# Designing a minibinder for restriction endonuclease subunit S

A phenylalanine, set among leucines and tyrosines with charged residues nearby, marks this largely helical site on restriction endonuclease subunit S from Pseudomonadota. The starting design, a 73-residue minibinder, approached it mainly with its first and third helices. All structures and outcomes here were computed predictions, and none was confirmed by experiment.

Target sequence: LEERTNSAAMTYIVLSTLENFPIPIPCPDNPEKSLAIQSEIVRILDKFTAHTAELTAELTMRKKQYNYYRDQLLSFDEEQEKPIYLEKLLDGVEVEWKMLGEVIHSLKTGLNPRQNFSLNTLDAQGYYVTVREIQNGKVVFLDKTDRVNDRALKIINGRSNLEAGDILFSGTGTVGRIAVIEENPINWNIKEGVYTIKPIKEKIAPRFLSYLLQSSKIVKDYSKKIVGNPVISLPMGDLKKLLIPIPCPGNPEKSLAIQSEIVRILDKFDTLTNSITEGLPREIELRQKQYEYYRDLLFSFPKPDSVTN

Starting binder sequence: MDKEIIKEYKKKFKEFVKLYEELSGDKEFADEQLKIIKELSKKPDDERSLEEILKLMSNLIDKFAPELLKISS

Predicted starting complex, target first:
């Protein structure tokens, strides 16, 4: 049965091929009723296939729509029309475009093993975070995540002193993955290709900066500075020069209030969108199991015109 | 079926409905959505519950985003 579950998705085209193989008939004493039942099962299978395609298309569309909504709520360029909500929130304040370096305390890399430490020693219980571990705005530990011992962590901590509110940005390999550190790390630190951005919290909220760095305009701006072949990177000097929109920086309290309101709205959209994009694959998996059940039921019917086996 | 995930999604849906009402002023639509989720919660979760809440979430985003992003010009 377990081996047959993997063949169900591979056999969609095979439904037309099944006409070349014997199909069990559930009611050998009443051929017309048996064929009617088989026909109904086929109709059910077709409905599951169509529904799965619809869910898959929705998943793709929801990911694209979120990017559009985020970009609209972060449309600080004066040459572009702004949503009424954003115009009201800004209420005539000026937006200044400042270099990233002006609103952060530091931008630093993590540390590679080289001659500094070893990975995956027998005593290693900590985690060594790379771009792979930065997923959906968070640091996640995977089965394949490299491990580091306490000595290695102490060495890395001397280079990269991570704390809550820091932003991780993948600067090498896959450029632009972002996570905001929510709690001071106890047992992990980062590879050299991951950058730590430490915002000046009196000037810019970490989550506001995180959303900006994911916005299409700012991604386009820094993508022009990506270098390297075959391994690409965004040099830290170019990242520091990246222009970031700050509403009314001359009034920090009001600036942070505006930033916080935008973050509040984007957090709700992000949370709901992530729920949909995580939930749809679960629904698709359920429909695949239902498909397999009915397909297996169809295969359990007796053969037509034959009772030998 | 993961009943904790469905419960979590219902909570997030209600929070988003409240945000929609706050920003749009559309109390009628918000009250309607809260009534729908209340009726959905009266029956035990079954094989369709995840799909139902996901559909409600999708519809809410489709309603909310144009209102929030409306351009005045």
């Amino acid at each position: 049965l377990e081996e047959r579950t993997n063949s169900a998705a591979m056999t969609y085209i095979v439904l037309s091929t099944l006409e070349n193989f014997p199909i069990p008939i559930p009611c050998p004493d009443n051929p017309e009723k048996s064929l009617a039942i088989q026909s109904e099962i086929v109709r059910i299978l077709d409905k599951f296939t169509a529904h799965t395609a619809e869910l898959t298309a929705e998943l793709t569309m929801r990911k694209k729509q979120y990017n559009y909504y985020r970009d609209q709520l972060l449309s600080f360029d004066e040459e572009q029309e702004k949503p009424i909500y954003l115009e009201k929130l800004l209420d005539g304040v000026e937006v200044e475009w400042k270099m990233l370096g002006e609103v952060i305390h530091s931008l630093k890399t993590g540390l590679n093993p080289r001659q500094n430490f070893s990975l995956n020693t027998l005593d290693a219980q900590g985690y060594y975070v790379t771009v792979r571990e930065i997923q959906n705005g968070k640091v996640v530990f995977l089965d394949k995540t490299d491990r580091v011992n306490d000595r290695a962590l102490k060495i890395i901590n001397g280079r990269s002193n991570l704390e809550a509110g820091d932003i991780l940005f993948s600067g090498t390999g896959t450029v632009g993955r972002i996570a905001v550190i929510e709690e001071n790390p106890i047992n992990w630190n980062i590879k050299e290709g991951v950058y730590t951005i430490k915002p000046i919290k009196e000037k810019i909220a970490p989550r506001f900066l995180s959303y900006l760095l994911q916005s299409s305009k700012i991604v386009k701006d820094y993508s022009k500075k990506i270098v390297g072949n075959p391994v690409i990177s965004l040099p830290m000097g170019d990242l520091k020069k990246l222009l970031i929109p700050i509403p009314c920086p001359g009034n920090p309290e009001k600036s942070l209030a505006i930033q916080s309101e935008i973050v509040r709205i984007l957090d709700k959209f992000d949370t709901l969108t992530n729920s949909i994009t995580e939930g749809l694959p679960r629904e698709i998996e359920l429909r695949q199991k239902q498909y397999e059940y009915y397909r297996d039921l169809l295969f359990s019917f007796p053969k037509p015109d034959s009772v030998t086996n | 079926m993961d009943k904790e995930i469905i419960k979590e999604y219902k909570k997030k849906f209600k929070e988003f409905v409240k945000l929609y009402e706050e920003l749009s002023g559309d109390k009628e639509f918000a009250d309607e959505q809260l009534k729908i989720i209340k009726e959905l919660s009266k029956k035990p979760d079954d094989e369709r519950s995840l799909e139902e809440i996901l559909k409600l979430m999708s519809n809410l985003i489709d309603k909310f985003a144009p209102e929030l992003l409306k351009i005045s010009s």

Each step was compared with the parent sequence, meaning the best design up to that point. Replaced residues belong to the binder, and the residues they touch belong to the target.

## 1. Glu51Tyr/Ser73Val

Glu51, on helix 3, hydrogen-bonded to His51 and paired with Arg287, but lay against the like-charged Glu283. Ser73, in the tail, had no lasting contact. The variant was expected to be a weaker binder. Tyr51 rested on Leu55 and Glu283, while Val73 stayed free. Losing the salt bridge may have mattered, though neither replacement was tested alone.

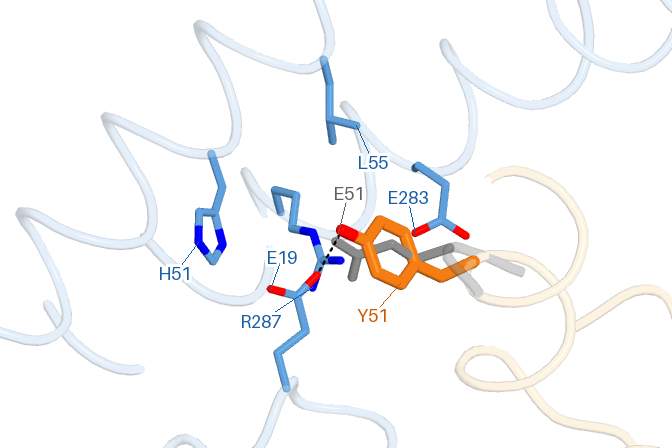
Glu51Tyr near the target's His51, Leu55, Glu283 and Arg287, with the old side chain gray, the new one orange and target residues blue. Throughout, dashed lines are the polar contacts of just the one model drawn; some don't hold up in repeat predictions, and the text doesn't count them.

## 2. Phe64Asn/Leu68Arg

Phe64 and Leu68 both leaned from helix 3 onto Phe269, and Leu68 also reached Leu73 and Tyr85. A much weaker binder was expected, and it could not be placed reliably on the target. Polar side chains were probably poor partners for this hydrophobic patch.

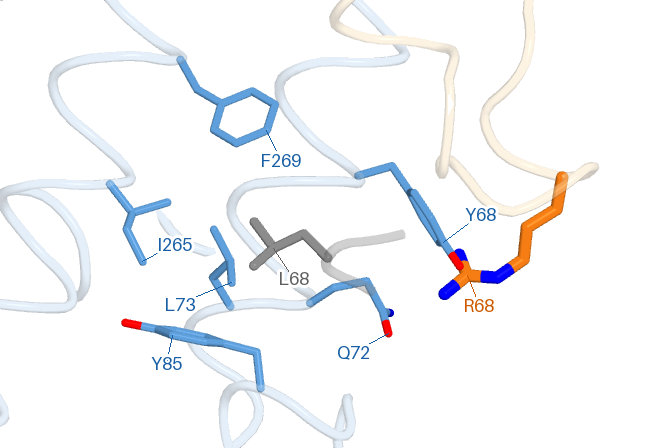
Leu68Arg, overlaid on the parent's pose, near the target's Leu73, Tyr85 and Phe269.

## 3. Ile61Met

Ile61, midway along helix 3, sat against Tyr69 and Leu272. The replacement was expected to make a weaker binder. Methionine kept both partners and added Gln65, but the binder's Ala65 left Phe269 and its Asp2 left Arg282. The longer side chain may have shifted the binder's seating.

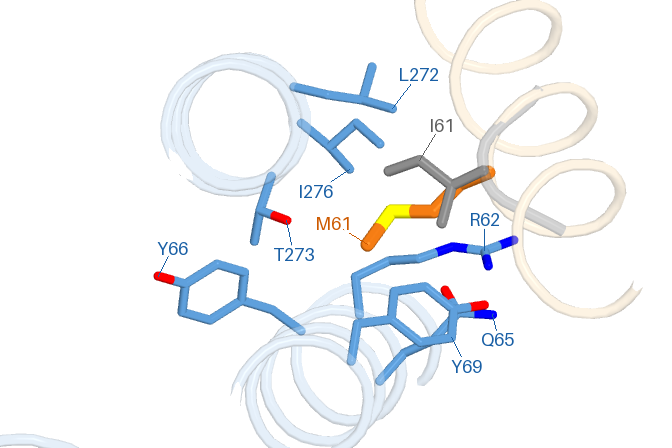
Ile61Met among the target's Gln65, Tyr69 and Leu272.

## 4. Tyr9Gly

Tyr9, on helix 1, covered Ser275 and Gly279 and hydrogen-bonded to the Ser275 backbone. With glycine, the design was expected to be a weaker binder. Those contacts vanished, suggesting that this low stretch of the target needed a large side chain to reach it. Glycine also tends to loosen helices.

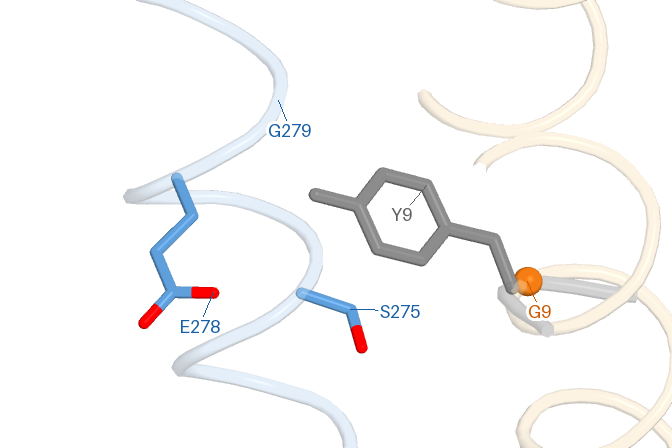
Tyr9Gly beside the target's Ser275, Glu278 and Gly279.

## 5. Glu15Pro/Leu23Tyr

On helix 1, Glu15 formed a salt bridge with Lys268, and Leu23 touched Tyr85 and Ile265. The pair was expected to yield a weaker binder. Pro15 met Lys268 without a charge to offer, and Tyr23 kept only Tyr85. Either loss, or proline's strain on the helix, could have been responsible.

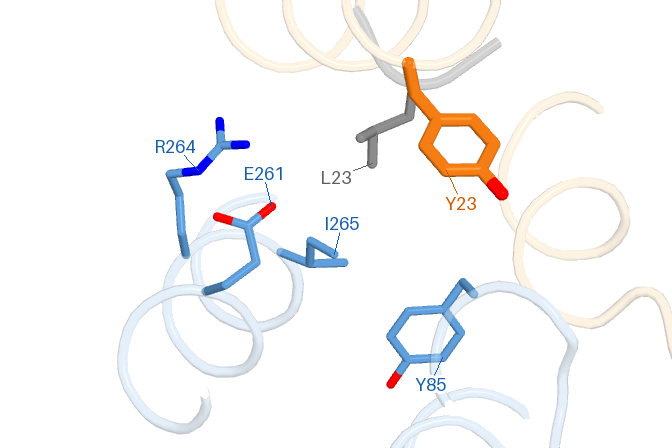
Leu23Tyr near the target's Tyr85, Arg264 and Ile265.

## 6. Phe16Tyr/Ser72Arg

Phe16, on helix 1, nestled against Lys268, Phe269 and Leu272, while Ser72 in the tail touched Ile84. This design was expected to be a far weaker binder. Arg72 paired with Glu87, but Tyr16 retained only Leu272, and the binder's Glu15 lost Lys268. A hydroxyl may have been hard to bury there, although the tail replacement could also have contributed.

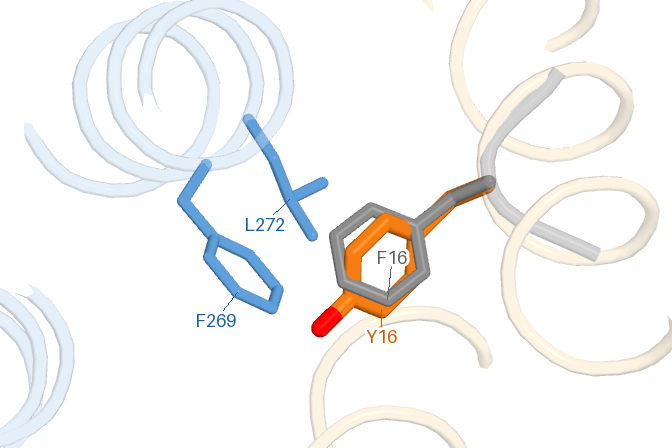
Phe16Tyr near the target's Phe269 and Leu272, with the old binder overlaid on the new pose.

## 7. Leu68Tyr

Leu68, at the end of helix 3, lay among Leu73, Tyr85 and Phe269. Tyrosine was expected to give a much weaker binder. It held only Tyr85, and the binder's Ala65 and Lys70 lost packing as well. Like arginine earlier, it was probably too large and too polar at its tip.

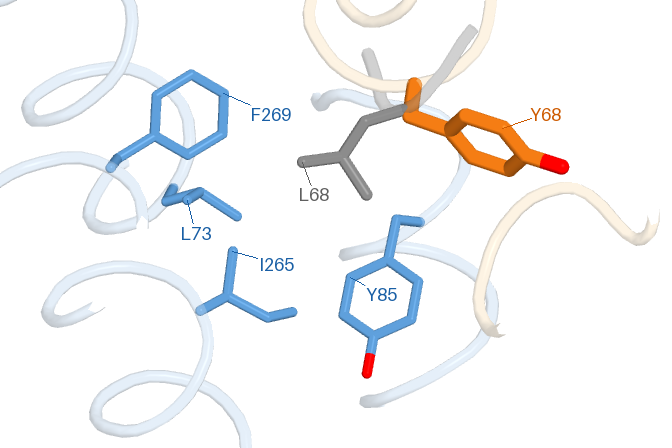
Leu68Tyr among the target's Leu73, Tyr85, Ile265 and Phe269.

## 8. Leu54Met/Ser72Met

Leu54, on helix 3, fitted against Ile276, Gly279 and Leu280, and Ser72 touched Ile84. The expectation was a far weaker binder, with no dependable arrangement of the complex. Leucine's branched shape may have mattered, but Ser72 had also changed in step 6, so the cause stayed open.

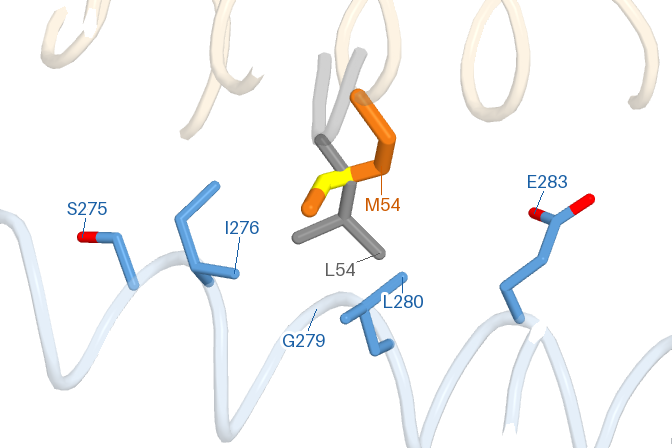
Leu54Met near the target's Ile276, Gly279 and Leu280.

## 9. Leu69Met

The binder's Leu69 closed helix 3 against the target's Tyr69, Gln72, Leu73 and Pro83. The variant was expected to be about as strong a binder as the parent sequence, which was retained. Methionine kept the same partners, so this spot apparently accepted either hydrophobic shape.

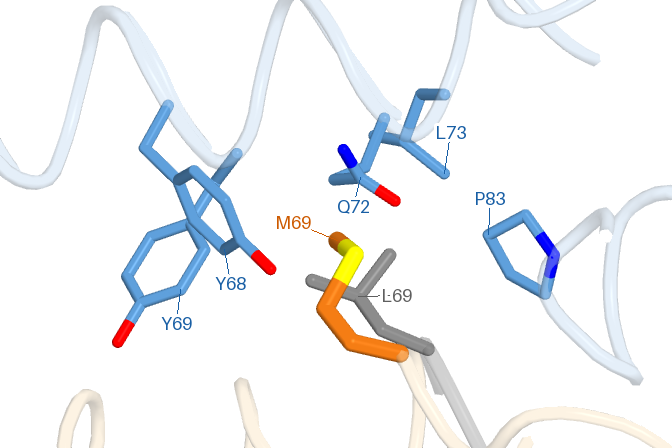
Leu69Met against the target's Tyr69, Gln72, Leu73 and Pro83.

## 10. Tyr9Glu/Phe16Asp

Tyr9 lay over Ser275 and Gly279, and Phe16 over Lys268, Phe269 and Leu272. Exchanging both for acids was expected to produce a much weaker binder, and its position on the target became uncertain. Helix 1 had likely lost its aromatic footing, with charges now facing mostly uncharged surface.

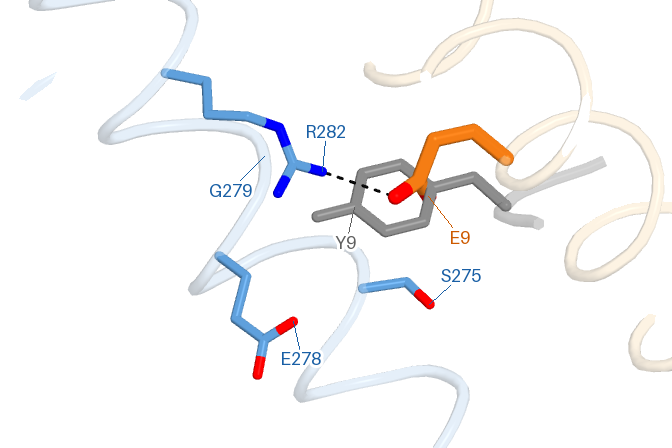
Tyr9Glu near the target's Ser275, Glu278, Gly279 and Arg282.

## 11. Lys12Tyr/Glu51Arg

Lys12, on helix 1, touched Thr271 and hydrogen-bonded to Ser275. Glu51 engaged His51 and Arg287 while abutting Glu283. The result was expected to be a stronger binder and became the parent sequence. Tyr12 stayed on Thr271, and Arg51 formed salt bridges with Glu19 and Glu283, despite lying near Arg287. Pairing with the acids plausibly outweighed that repulsion, though Tyr12 may have shared the credit.

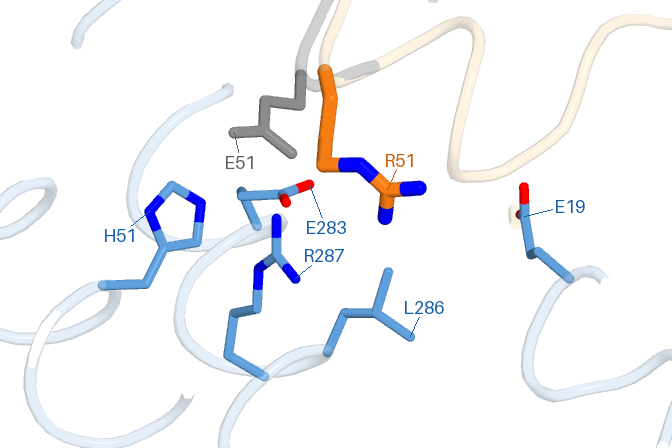
Glu51Arg among the target's Glu19, Glu283 and Arg287.

## 12. Glu22Arg/Glu47Phe

Glu22, on helix 1, paired with Arg264 close to Glu261, and Glu47, on helix 3, touched Leu286. Together the replacements were expected to make a far weaker binder. Arg22 traded partners, pairing with Glu261 beside Arg264, while Phe47 spread over Glu283, Leu286 and Arg287. The binder's Leu68 slipped off Phe269, but the contacts did not explain so large a drop.

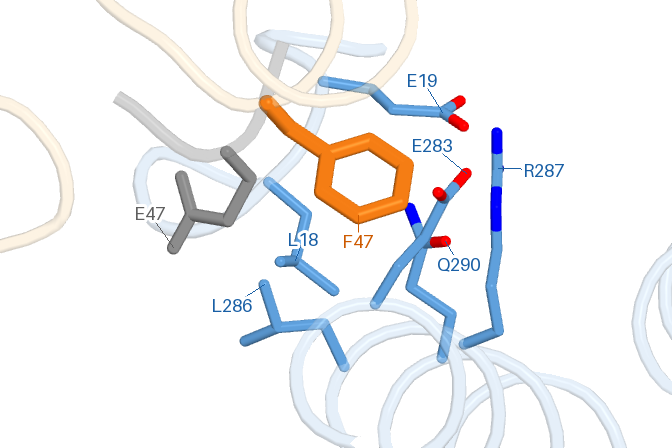
Glu47Phe near the target's Glu283, Leu286 and Arg287.

## 13. Arg51Phe/Ile61Leu

Arg51 bridged Glu19 and Glu283, and Ile61 rested on Tyr69 and Leu272. A weaker binder was expected. Phe51 lay on Leu55 and Glu283, much as tyrosine had, while Leu61 kept Leu272 and exchanged Tyr69 for Arg62 and Phe269. The lost charge pairing was a plausible cause, but leucine's different branching could not be excluded.

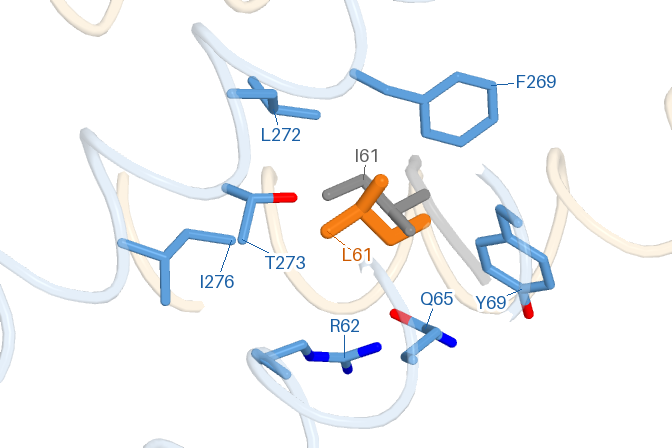
Ile61Leu among the target's Arg62, Tyr69, Phe269 and Leu272.

## 14. Ile61Val

This replacement trimmed a carbon from Ile61, which touched Tyr69 and Leu272. The design was expected to be a stronger binder and took over as the parent sequence. Valine kept those partners and gained Tyr66 and Thr273, although the binder's Ser58 lost its hydrogen bond to Glu58 and its Leu68 left Phe269. Considering methionine and leucine too, a compact side chain probably let helix 3 settle closer.

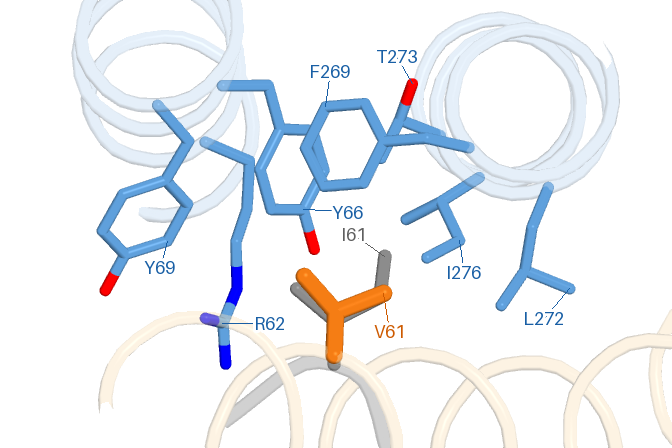
Ile61Val among the target's Tyr66, Tyr69, Leu272 and Thr273.

## 15. Ser58Ile/Lys70Gly

Ser58, on helix 3, now only grazed Glu58, Arg62, Tyr66 and Ile276. Lys70, in the tail, lay on Ile84 and shared a backbone hydrogen bond with it. The variant was expected to be a stronger binder, and both replacements were carried forward. Ile58 pressed against Arg62 and Ile276, Gly70 merely brushed Ile84, and the binder's Leu60 reached Leu272. Isoleucine may have filled a gap, or glycine may have freed the tail.

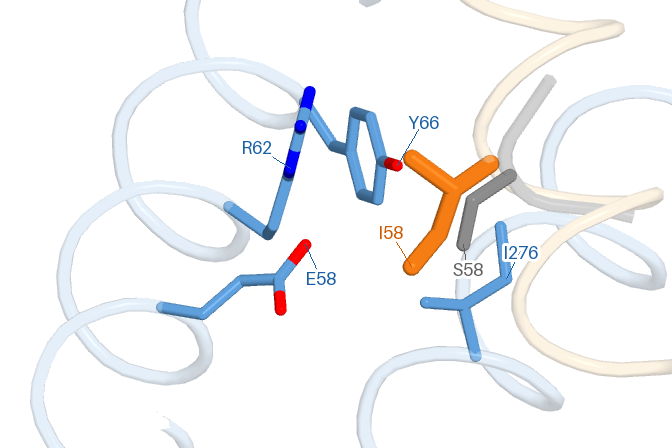
Ser58Ile among the target's Glu58, Arg62, Tyr66 and Ile276.

## 16. Asp62Tyr/Phe64Leu

On helix 3, Asp62 formed a salt bridge with the target's Arg62, and Phe64 covered Leu73 and Phe269. The combination was expected to be a much weaker binder. Tyr62 spread across Arg62, Gln65, Tyr66, Tyr69, Thr273 and Ile276, but Leu64 held no stable contact. Broader packing apparently did not make up for the lost salt bridge and aromatic contact.

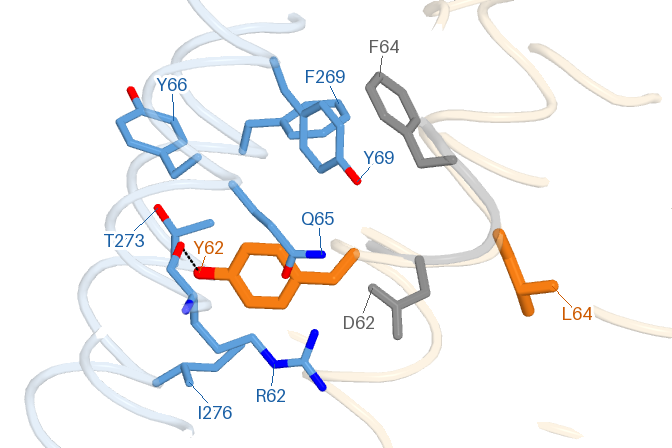
Asp62Tyr/Phe64Leu near the target's Arg62, Tyr66, Tyr69 and Phe269.

## The best design

The best design came from step 15 and carried Lys12Tyr/Glu51Arg/Ser58Ile/Ile61Val/Lys70Gly. It was expected to be a far stronger binder than the starting design, and its interface was predicted with confidence.

Final binder sequence: MDKEIIKEYKKYFKEFVKLYEELSGDKEFADEQLKIIKELSKKPDDERSLREILKLMINLVDKFAPELLGISS

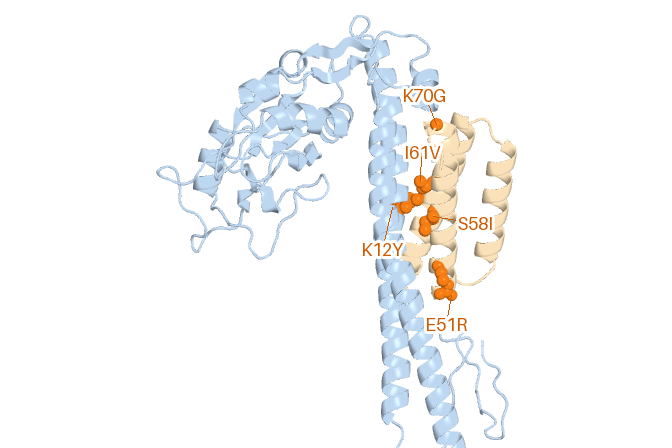
The final complex, with the target pale blue, the binder pale orange and side chains that differ from the start as orange spheres.

## What the target wants

The predictions favored a hydrophobic center over the target's Phe269, Leu272 and Ile276. Single replacements gave the clearest guidance for the binder: tyrosine at 9 to cover Ser275 and Gly279, a compact valine at 61, leucine at 68 beside Tyr85, and either leucine or methionine at 69. Paired replacements pointed less firmly to phenylalanine at 16 and 64, leucine at 54 and isoleucine at 58.

Around that center, the favored designs matched charges, setting the binder's Glu15, Glu22, Arg51 and Asp62 against the target's Lys268, Arg264, Glu283 and Arg62, respectively. The predictions disfavored polar groups in the hydrophobic center, extra bulk at binder positions 61 and 68, and variants that traded salt bridges for aromatic packing or proline.